# Design review: a minibinder for an ArsR family regulator

The target is an ArsR family transcriptional regulator from Pseudomonadota, or possibly one domain of it: MPDYNQHMAGHRRLNILNLLDNALVYTLNEVDVKAQLAALGQNVSTDTLRGDLQWLHEQGLVYAKHEAGIWVTTLTSRGGDVRMGLSEVPGVARPEPK

The starting design is a 73-residue minibinder: MEEKLEELIKEAEKNGESPFKISQYKTAFLALKIGPFSVERLERMIESVKKYGSNPVLKAQIELLEEKIKELQ

Predicted complex (target, then binder):
């Protein structure tokens, strides 16, 4: 279902931003992002993950660069704001209240 | 400084640091080579390293980030 897939993608993208926030220098390679998403129950293909990383890059929420056959992704300040709920971007789920 | 960092990462690996932490050390080193390159982003990265912990690998990471800031100034 398109709406279901867009909803699930929104949560996956929020999870990616949170993973980057907890990473050393706010940066992960795609292998580590994929593994951590799988640990959260979000098993996705490499193509799907790369699509999310490129989309997040286009929104200014991450800086993603393909280097030597692997994507390396760094959280931007704007991506940090979005994961905290200080800003909203359509296509990224809102963080849950604590 | 790069040679020192590589040796410290190898020592951390020998001392049983988790594969994930070793991957993060290596990825942080790579991030310094391919971006980001603003002073503000490099300062955020230093704050991240300090938040992450305090050990010889992380200290060397901070020194490399400070060197990159000097190159931009």
């Amino acid at each position: 279902m398109p709406d279901y897939n867009q909803h699930m993608a929104g949560h996956r993208r929020l999870n990616i931003l949170n993973l980057l926030d907890n990473a050393l220098v706010y940066t992960l390679n795609e292998v580590d992002v994929k593994a951590q998403l799988a640990a959260l129950g979000q098993n996705v293909s490499t193509d799907t993950l790369r699509g999310d990383l490129q989309w997040l890059h286009e929104q200014g929420l991450v800086y993603a660069k393909h280097e030597a056959g692997i994507w390396v992704t760094t959280l931007t300040s704007r991506g940090g704001d979005v994961r905290m709920g200080l800003s909203e971007v359509p296509g990224v789920a809102r963080p849950e209240p604590k | 400084m790069e040679e020192k960092l590589e040796e410290l990462i190898k020592e951390a690996e020998k001392n049983g640091e988790s594969p994930f932490k070793i991957s993060q050390y290596k990825t942080a080193f790579l991030a310094l080579k391919i971006g980001p390159f603003s002073v503000e982003r490099l300062e955020r990265m230093i704050e991240s390293v300090k938040k992450y912990g305090s050990n010889p690998v992380l200290k060397a990471q901070i020194e490399l980030l400070e060197e990159k800031i000097k190159e931009l100034q």

The site includes a target loop running from A23 to Y26, the following strand from T27 to N29, a helix carrying D32, and a strand surface formed by Y63, K65, E67, V72, T74 and L75. At the start, binder helix 2 lies across the strands, and binder helices 2, 3 and 4 converge on target L24.

All structures and changes in binding described here are computed, and none is measured. Each trial modifies the parent sequence, meaning the best design up to that point, and is compared with it.

## Around target L24, V25 and Y26

Trial 1, Q24W, is predicted to weaken binding. On binder helix 2, Q24 rests against target L24, whereas the tryptophan lies against target L28. Farther away, binder F37 and R41 gain contacts and binder I34 leaves target E67, which suggests that the binder shifts to accommodate the large ring.

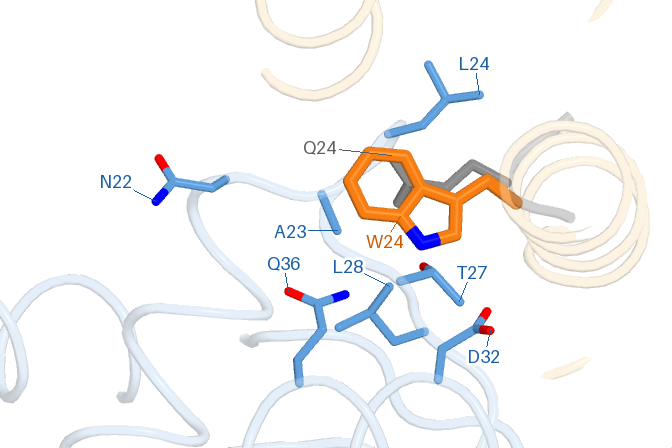
Binder Q24W, with the old side chain in gray, the new one in orange and target residues, including L24, L28 and D32, in blue. The close-ups each come from a single predicted structure, whose polar contacts are dashed; some don't hold up in repeat predictions, and the text doesn't count them.

In trial 2, Q24M+M45V is predicted to weaken binding greatly. Binder Q24 and M45, the latter on helix 3, originally meet target L24 and V25 respectively. The variant cannot be placed reliably on the target, so there are no new contacts to interpret, and neither substitution can be singled out.

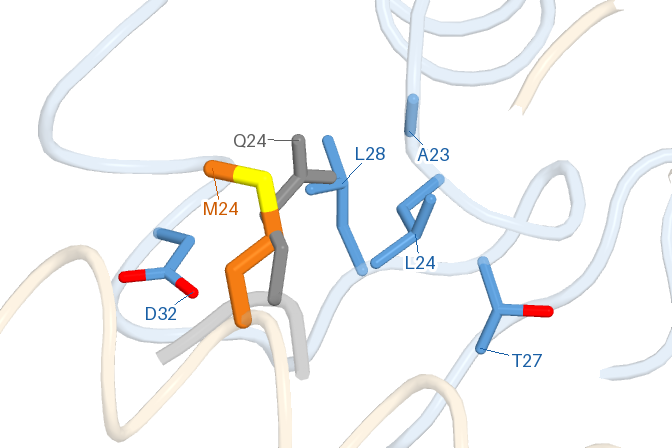
Binder Q24M with target A23, L24, T27, L28 and D32.

Trial 3, S48M, leaves predicted binding about the same. On binder helix 3, S48 hydrogen-bonds to the backbone of target V25 and sits against target Y26. Methionine gives up that bond but reaches target A23 and L24 as well as Y26, so added nonpolar contact may offset the loss. The parent sequence keeps serine.

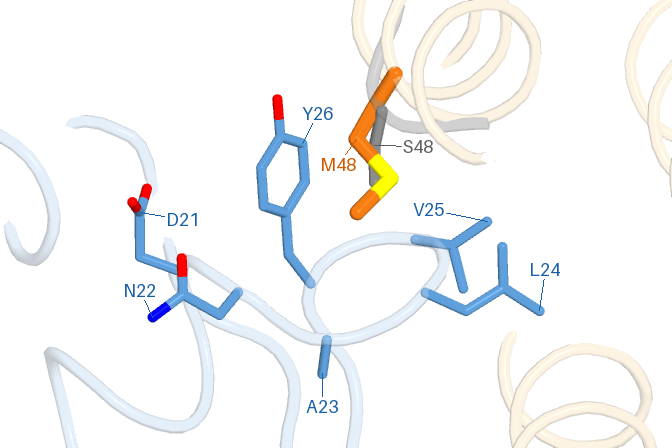
Binder S48M beside target A23, L24, V25 and Y26.

Y25V+A31E+L58I, in trial 4, is predicted to weaken binding sharply. In the parent sequence, binder Y25 and L58 flank target L24, and binder A31 meets target T27. No dependable bound arrangement emerges for the variant. Poorer enclosure of the leucine could be responsible, as could a charged glutamate in space suited to alanine.

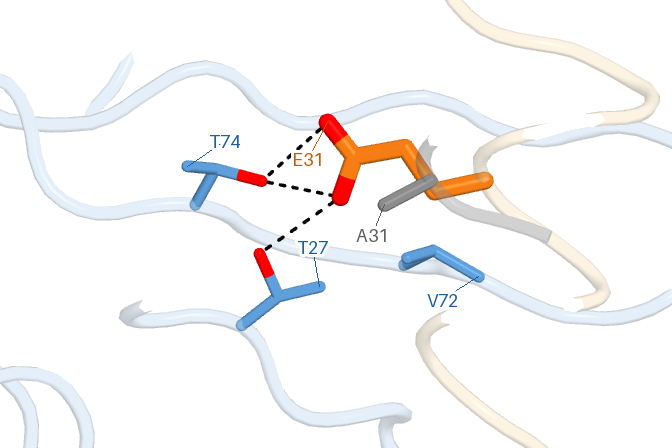
Binder A31E with target T27, V72 and T74.

Trial 5 introduces S48P and is predicted to weaken binding. Proline loses the hydrogen bond to target V25 and only grazes target Y26, while binder Q24 disengages from target L24. Lacking a backbone amide hydrogen, proline probably also distorts helix 3. The starting design remains the parent sequence.

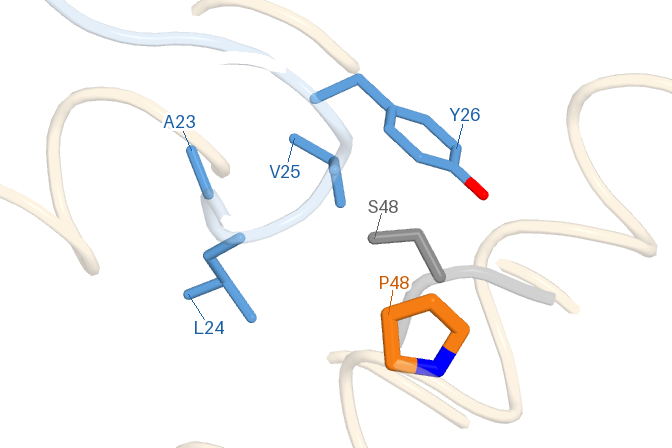
Binder S48P beside target A23, L24, V25 and Y26.

## The end of binder helix 3 and the target loop

In trial 6, Y52W+Q61I is predicted to strengthen binding. Binder Y52 contacts target L24; tryptophan keeps that contact, extends to target A23 and hydrogen-bonds to the backbone of target N22. An indole suits such a spot because it combines a broad nonpolar face with an NH donor. On binder helix 4, position 61 stays peripheral, with isoleucine lightly brushing target L24 and V25. The contacts change more at position 52, but neither substitution is tested alone. Both are carried forward.

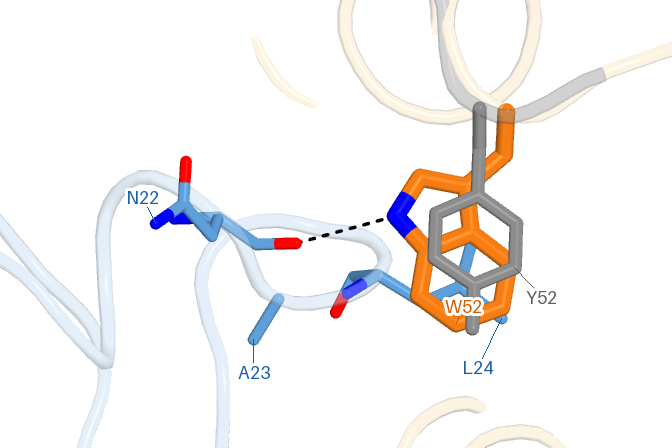
Binder Y52W with target N22, A23 and L24.

Trial 7, S54N, is predicted to strengthen binding and joins the parent sequence. Neither residue at this binder loop position makes a lasting contact with the target. Elsewhere, binder P36, F37 and R41 gain contacts with target Y63, T74 and T76 respectively. An effect on loop shape is possible, but local contacts do not explain the gain.

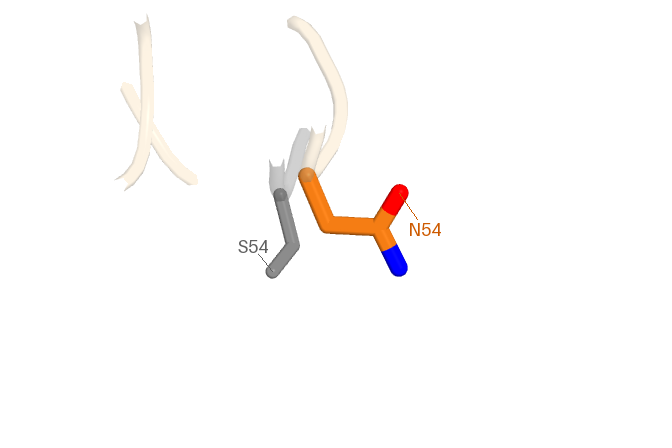
Binder S54N, with no target residue near enough to be drawn.

With S48V, trial 8 is predicted to weaken binding by a large margin. Binder S48 now hydrogen-bonds to the backbones of target A23 and V25, and valine retains only the contact with target Y26. Since methionine is tolerated in the earlier background, the missing hydroxyl is probably not the whole reason. Valine branches close to the backbone, suits a helix less well and may lack the reach to compensate.

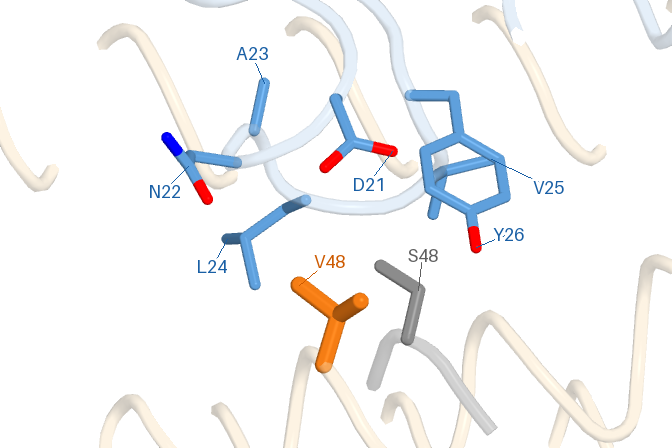
Binder S48V beside target A23, L24, V25 and Y26.

## The flanks, near target Q36 and Y63

Trial 9, F20V, is predicted to weaken binding. In the parent sequence, F20 on binder helix 2 leans against target Q36, while valine has no persistent partner. The shorter side chain likely cannot span the gap, and binder T27 also loses its close packing against target N29.

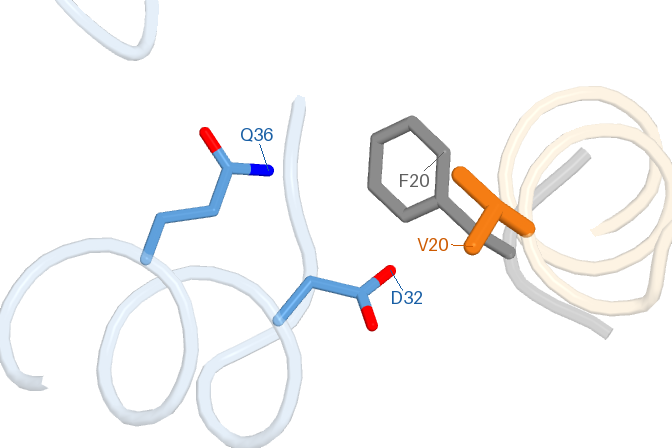
Binder F20V with target D32 and Q36.

For P36I+R41T, in trial 10, predicted binding is essentially unchanged. Binder loop residue P36 contacts target Y63, and R41 on binder helix 3 meets target Y26 and T76 while hydrogen-bonding to the backbone of target L75. Neither replacement engages the target steadily, though the backbone of binder I34 gains a hydrogen bond to target K65. The lost contacts may be worth little, or the new bond may offset them. The pair is not kept.

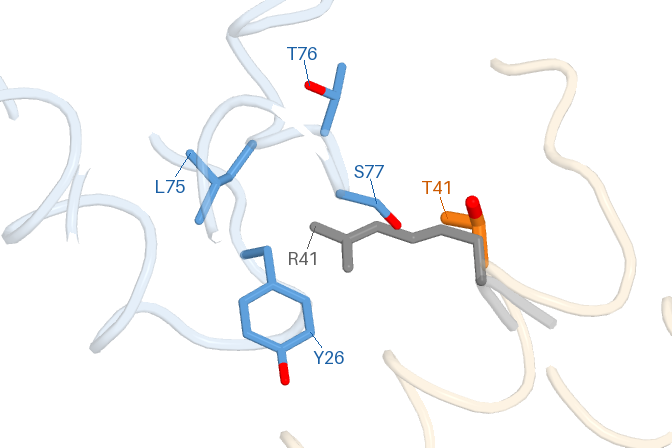
Binder R41T with target Y26, L75, T76 and S77.

Trial 11 combines I34V+F37G+R41E and is predicted to weaken binding. Binder V34 keeps the contact with target E67 but loses target K65, and glycine removes the ring that covers target T74. Binder E41 gives up the arginine's contacts and merely skims target S77. Because trial 10 loses those arginine contacts at no net cost, reduced packing at positions 34 and 37, a looser loop or the new negative charge seem likelier causes.

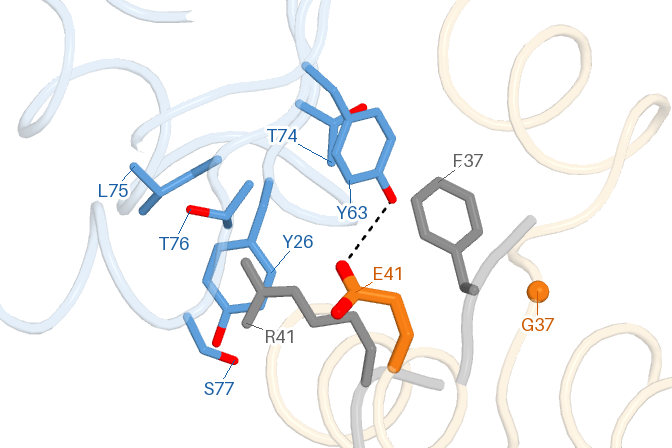
Binder F37G+R41E with target Y26, Y63, T74, L75, T76 and S77.

## The center, from target V25 to N29

L65I, in trial 12, is predicted to strengthen binding and is carried forward. At this position on binder helix 4, leucine and isoleucine both make only glancing contact with target V25. The contacts do not account for the result, although the different branching might improve packing within the binder.

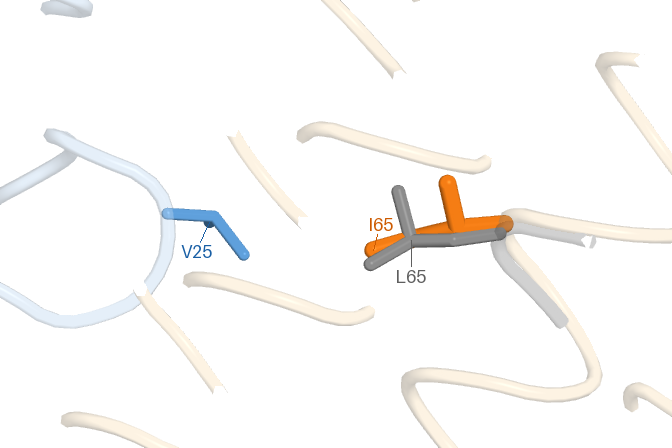
Binder L65I with target V25.

In trial 13, T27S+M45I+I61W is predicted to weaken binding severely. Binder T27 nestles against target T27, L28 and N29 and hydrogen-bonds to N29; serine, one methyl group smaller, keeps only faint contact. Binder I45 holds target V25 but loses the methionine's contact with target Y26, and binder W61 only brushes target V25 despite its bulk. The bond from binder W52 to target N22 also disappears. Any of the three substitutions could contribute.

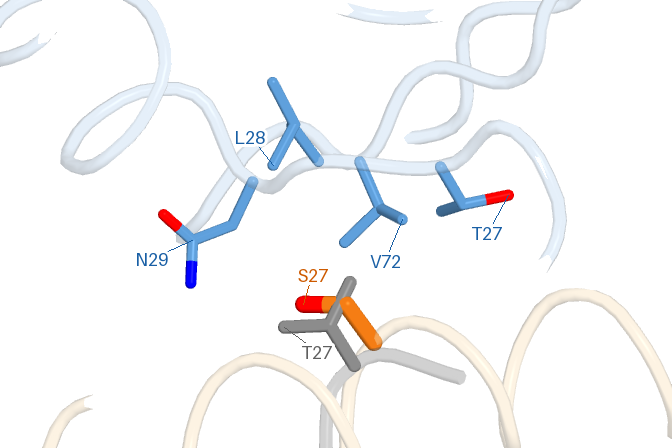
Binder T27S with target T27, L28, N29 and V72.

Trial 14, R41Q+R44K+M45K, is predicted to weaken binding greatly. Binder Q41 retains the hydrogen bond to target L75, while position 44 loses its backbone bond to target Y26. Binder K45 adds contact with target L24 and hydrogen bonds to the backbones of target D21 and A23, so the contacts alone explain the outcome poorly. One inference is that these bonds cannot repay the cost of burying a charge against a largely nonpolar loop.

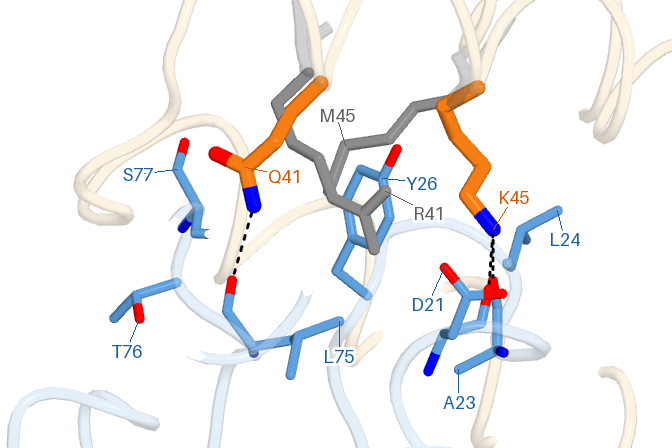
Binder R41Q+M45K, with the old binder overlaid on the new pose, near target D21, A23, L24, Y26 and L75.

Q24M+T27S+M45R, in trial 15, is predicted to weaken binding sharply. Binder M24 reaches target L28 and D32 in addition to L24. Binder S27 keeps the hydrogen bond to target N29 but loses the threonine's packing, and binder R45 meets target V25 without Y26. The missing methyl group and the charge beside the loop are plausible costs, but neither is isolated. The parent sequence is still that of trial 12.

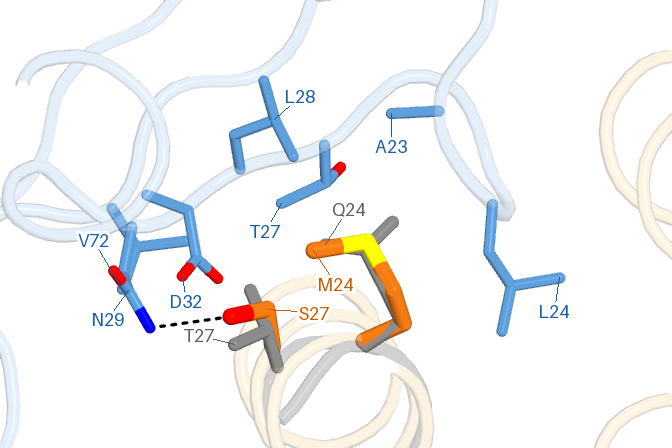
Binder Q24M+T27S with target L24, T27, L28, N29 and D32.

## The strand surface at target Y63, K65 and L75

Trial 16, F29L+R41Q+V49A, is predicted to strengthen binding, and all three substitutions are kept. Binder position 29 has no sustained target contact before or after. Binder Q41 preserves the bond to the backbone of target L75 and trades target Y26 and T76 for Y63, while binder A49 touches target L24 more lightly than valine does. The backbones of binder G35 and P36 gain hydrogen bonds to target K65, and binder L30 meets target V72, as some contacts with target V25 through T27 lapse. Smaller side chains may let the binder settle toward the strands, though their separate effects are unknown.

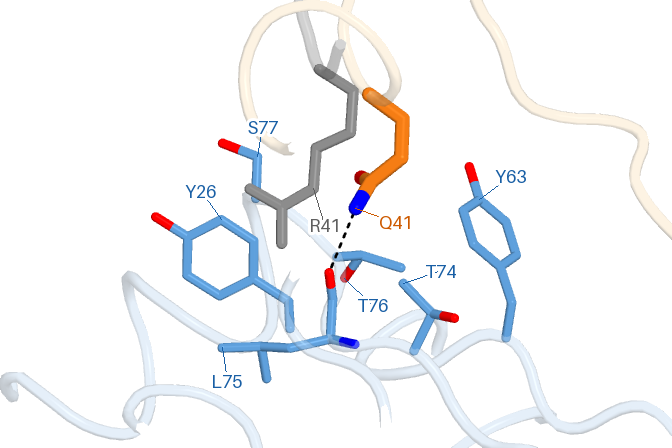
Binder R41Q with target Y26, Y63, T74, L75 and T76.

## The interface as a whole

The best design carries F29L+R41Q+V49A+Y52W+S54N+Q61I+L65I. It is predicted to bind far more strongly than the starting design, and its interface is modelled with confidence.

Final sequence: MEEKLEELIKEAEKNGESPFKISQYKTALLALKIGPFSVEQLERMIESAKKWGNNPVLKAIIELIEEKIKELQ

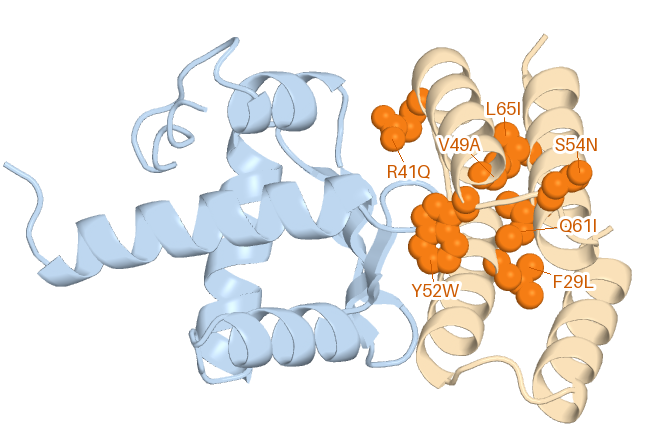
The final complex, with the target in pale blue, the binder in pale orange and side chains that differ from the start as orange spheres.

The predictions favor a largely nonpolar enclosure of target L24 and V25, supported by hydrogen bonds to the nearby backbone. Binder Q24, Y25, A28, W52 and L58 surround the leucine, and binder M45 covers the valine. Tryptophan at binder position 52 and serine at 48 supply the bonds, to target N22 and V25. Methionine is tolerated at 48, whereas proline and valine are disfavored there, as is tryptophan at binder position 24.

Along binder helix 2, the favored designs keep an aromatic ring at 20, serine at 23 bonding to target D32, and threonine at 27 both packing and bonding at target N29. Hydrophobic binder residues L30, I34 and F37 cover the strand surface, and the binder's loop backbone engages target K65. Binder position 41 accepts arginine, glutamine or threonine in the combinations tried.

The predictions argue against trimming binder I34 and F37 together with an acidic residue at 41. Every variant that replaces binder T27 or M45 also has much weaker predicted binding, although always alongside other substitutions, so both are best retained. Additional contacts do not reliably improve the prediction, while modest substitutions with little or no target contact, such as S54N and L65I, can.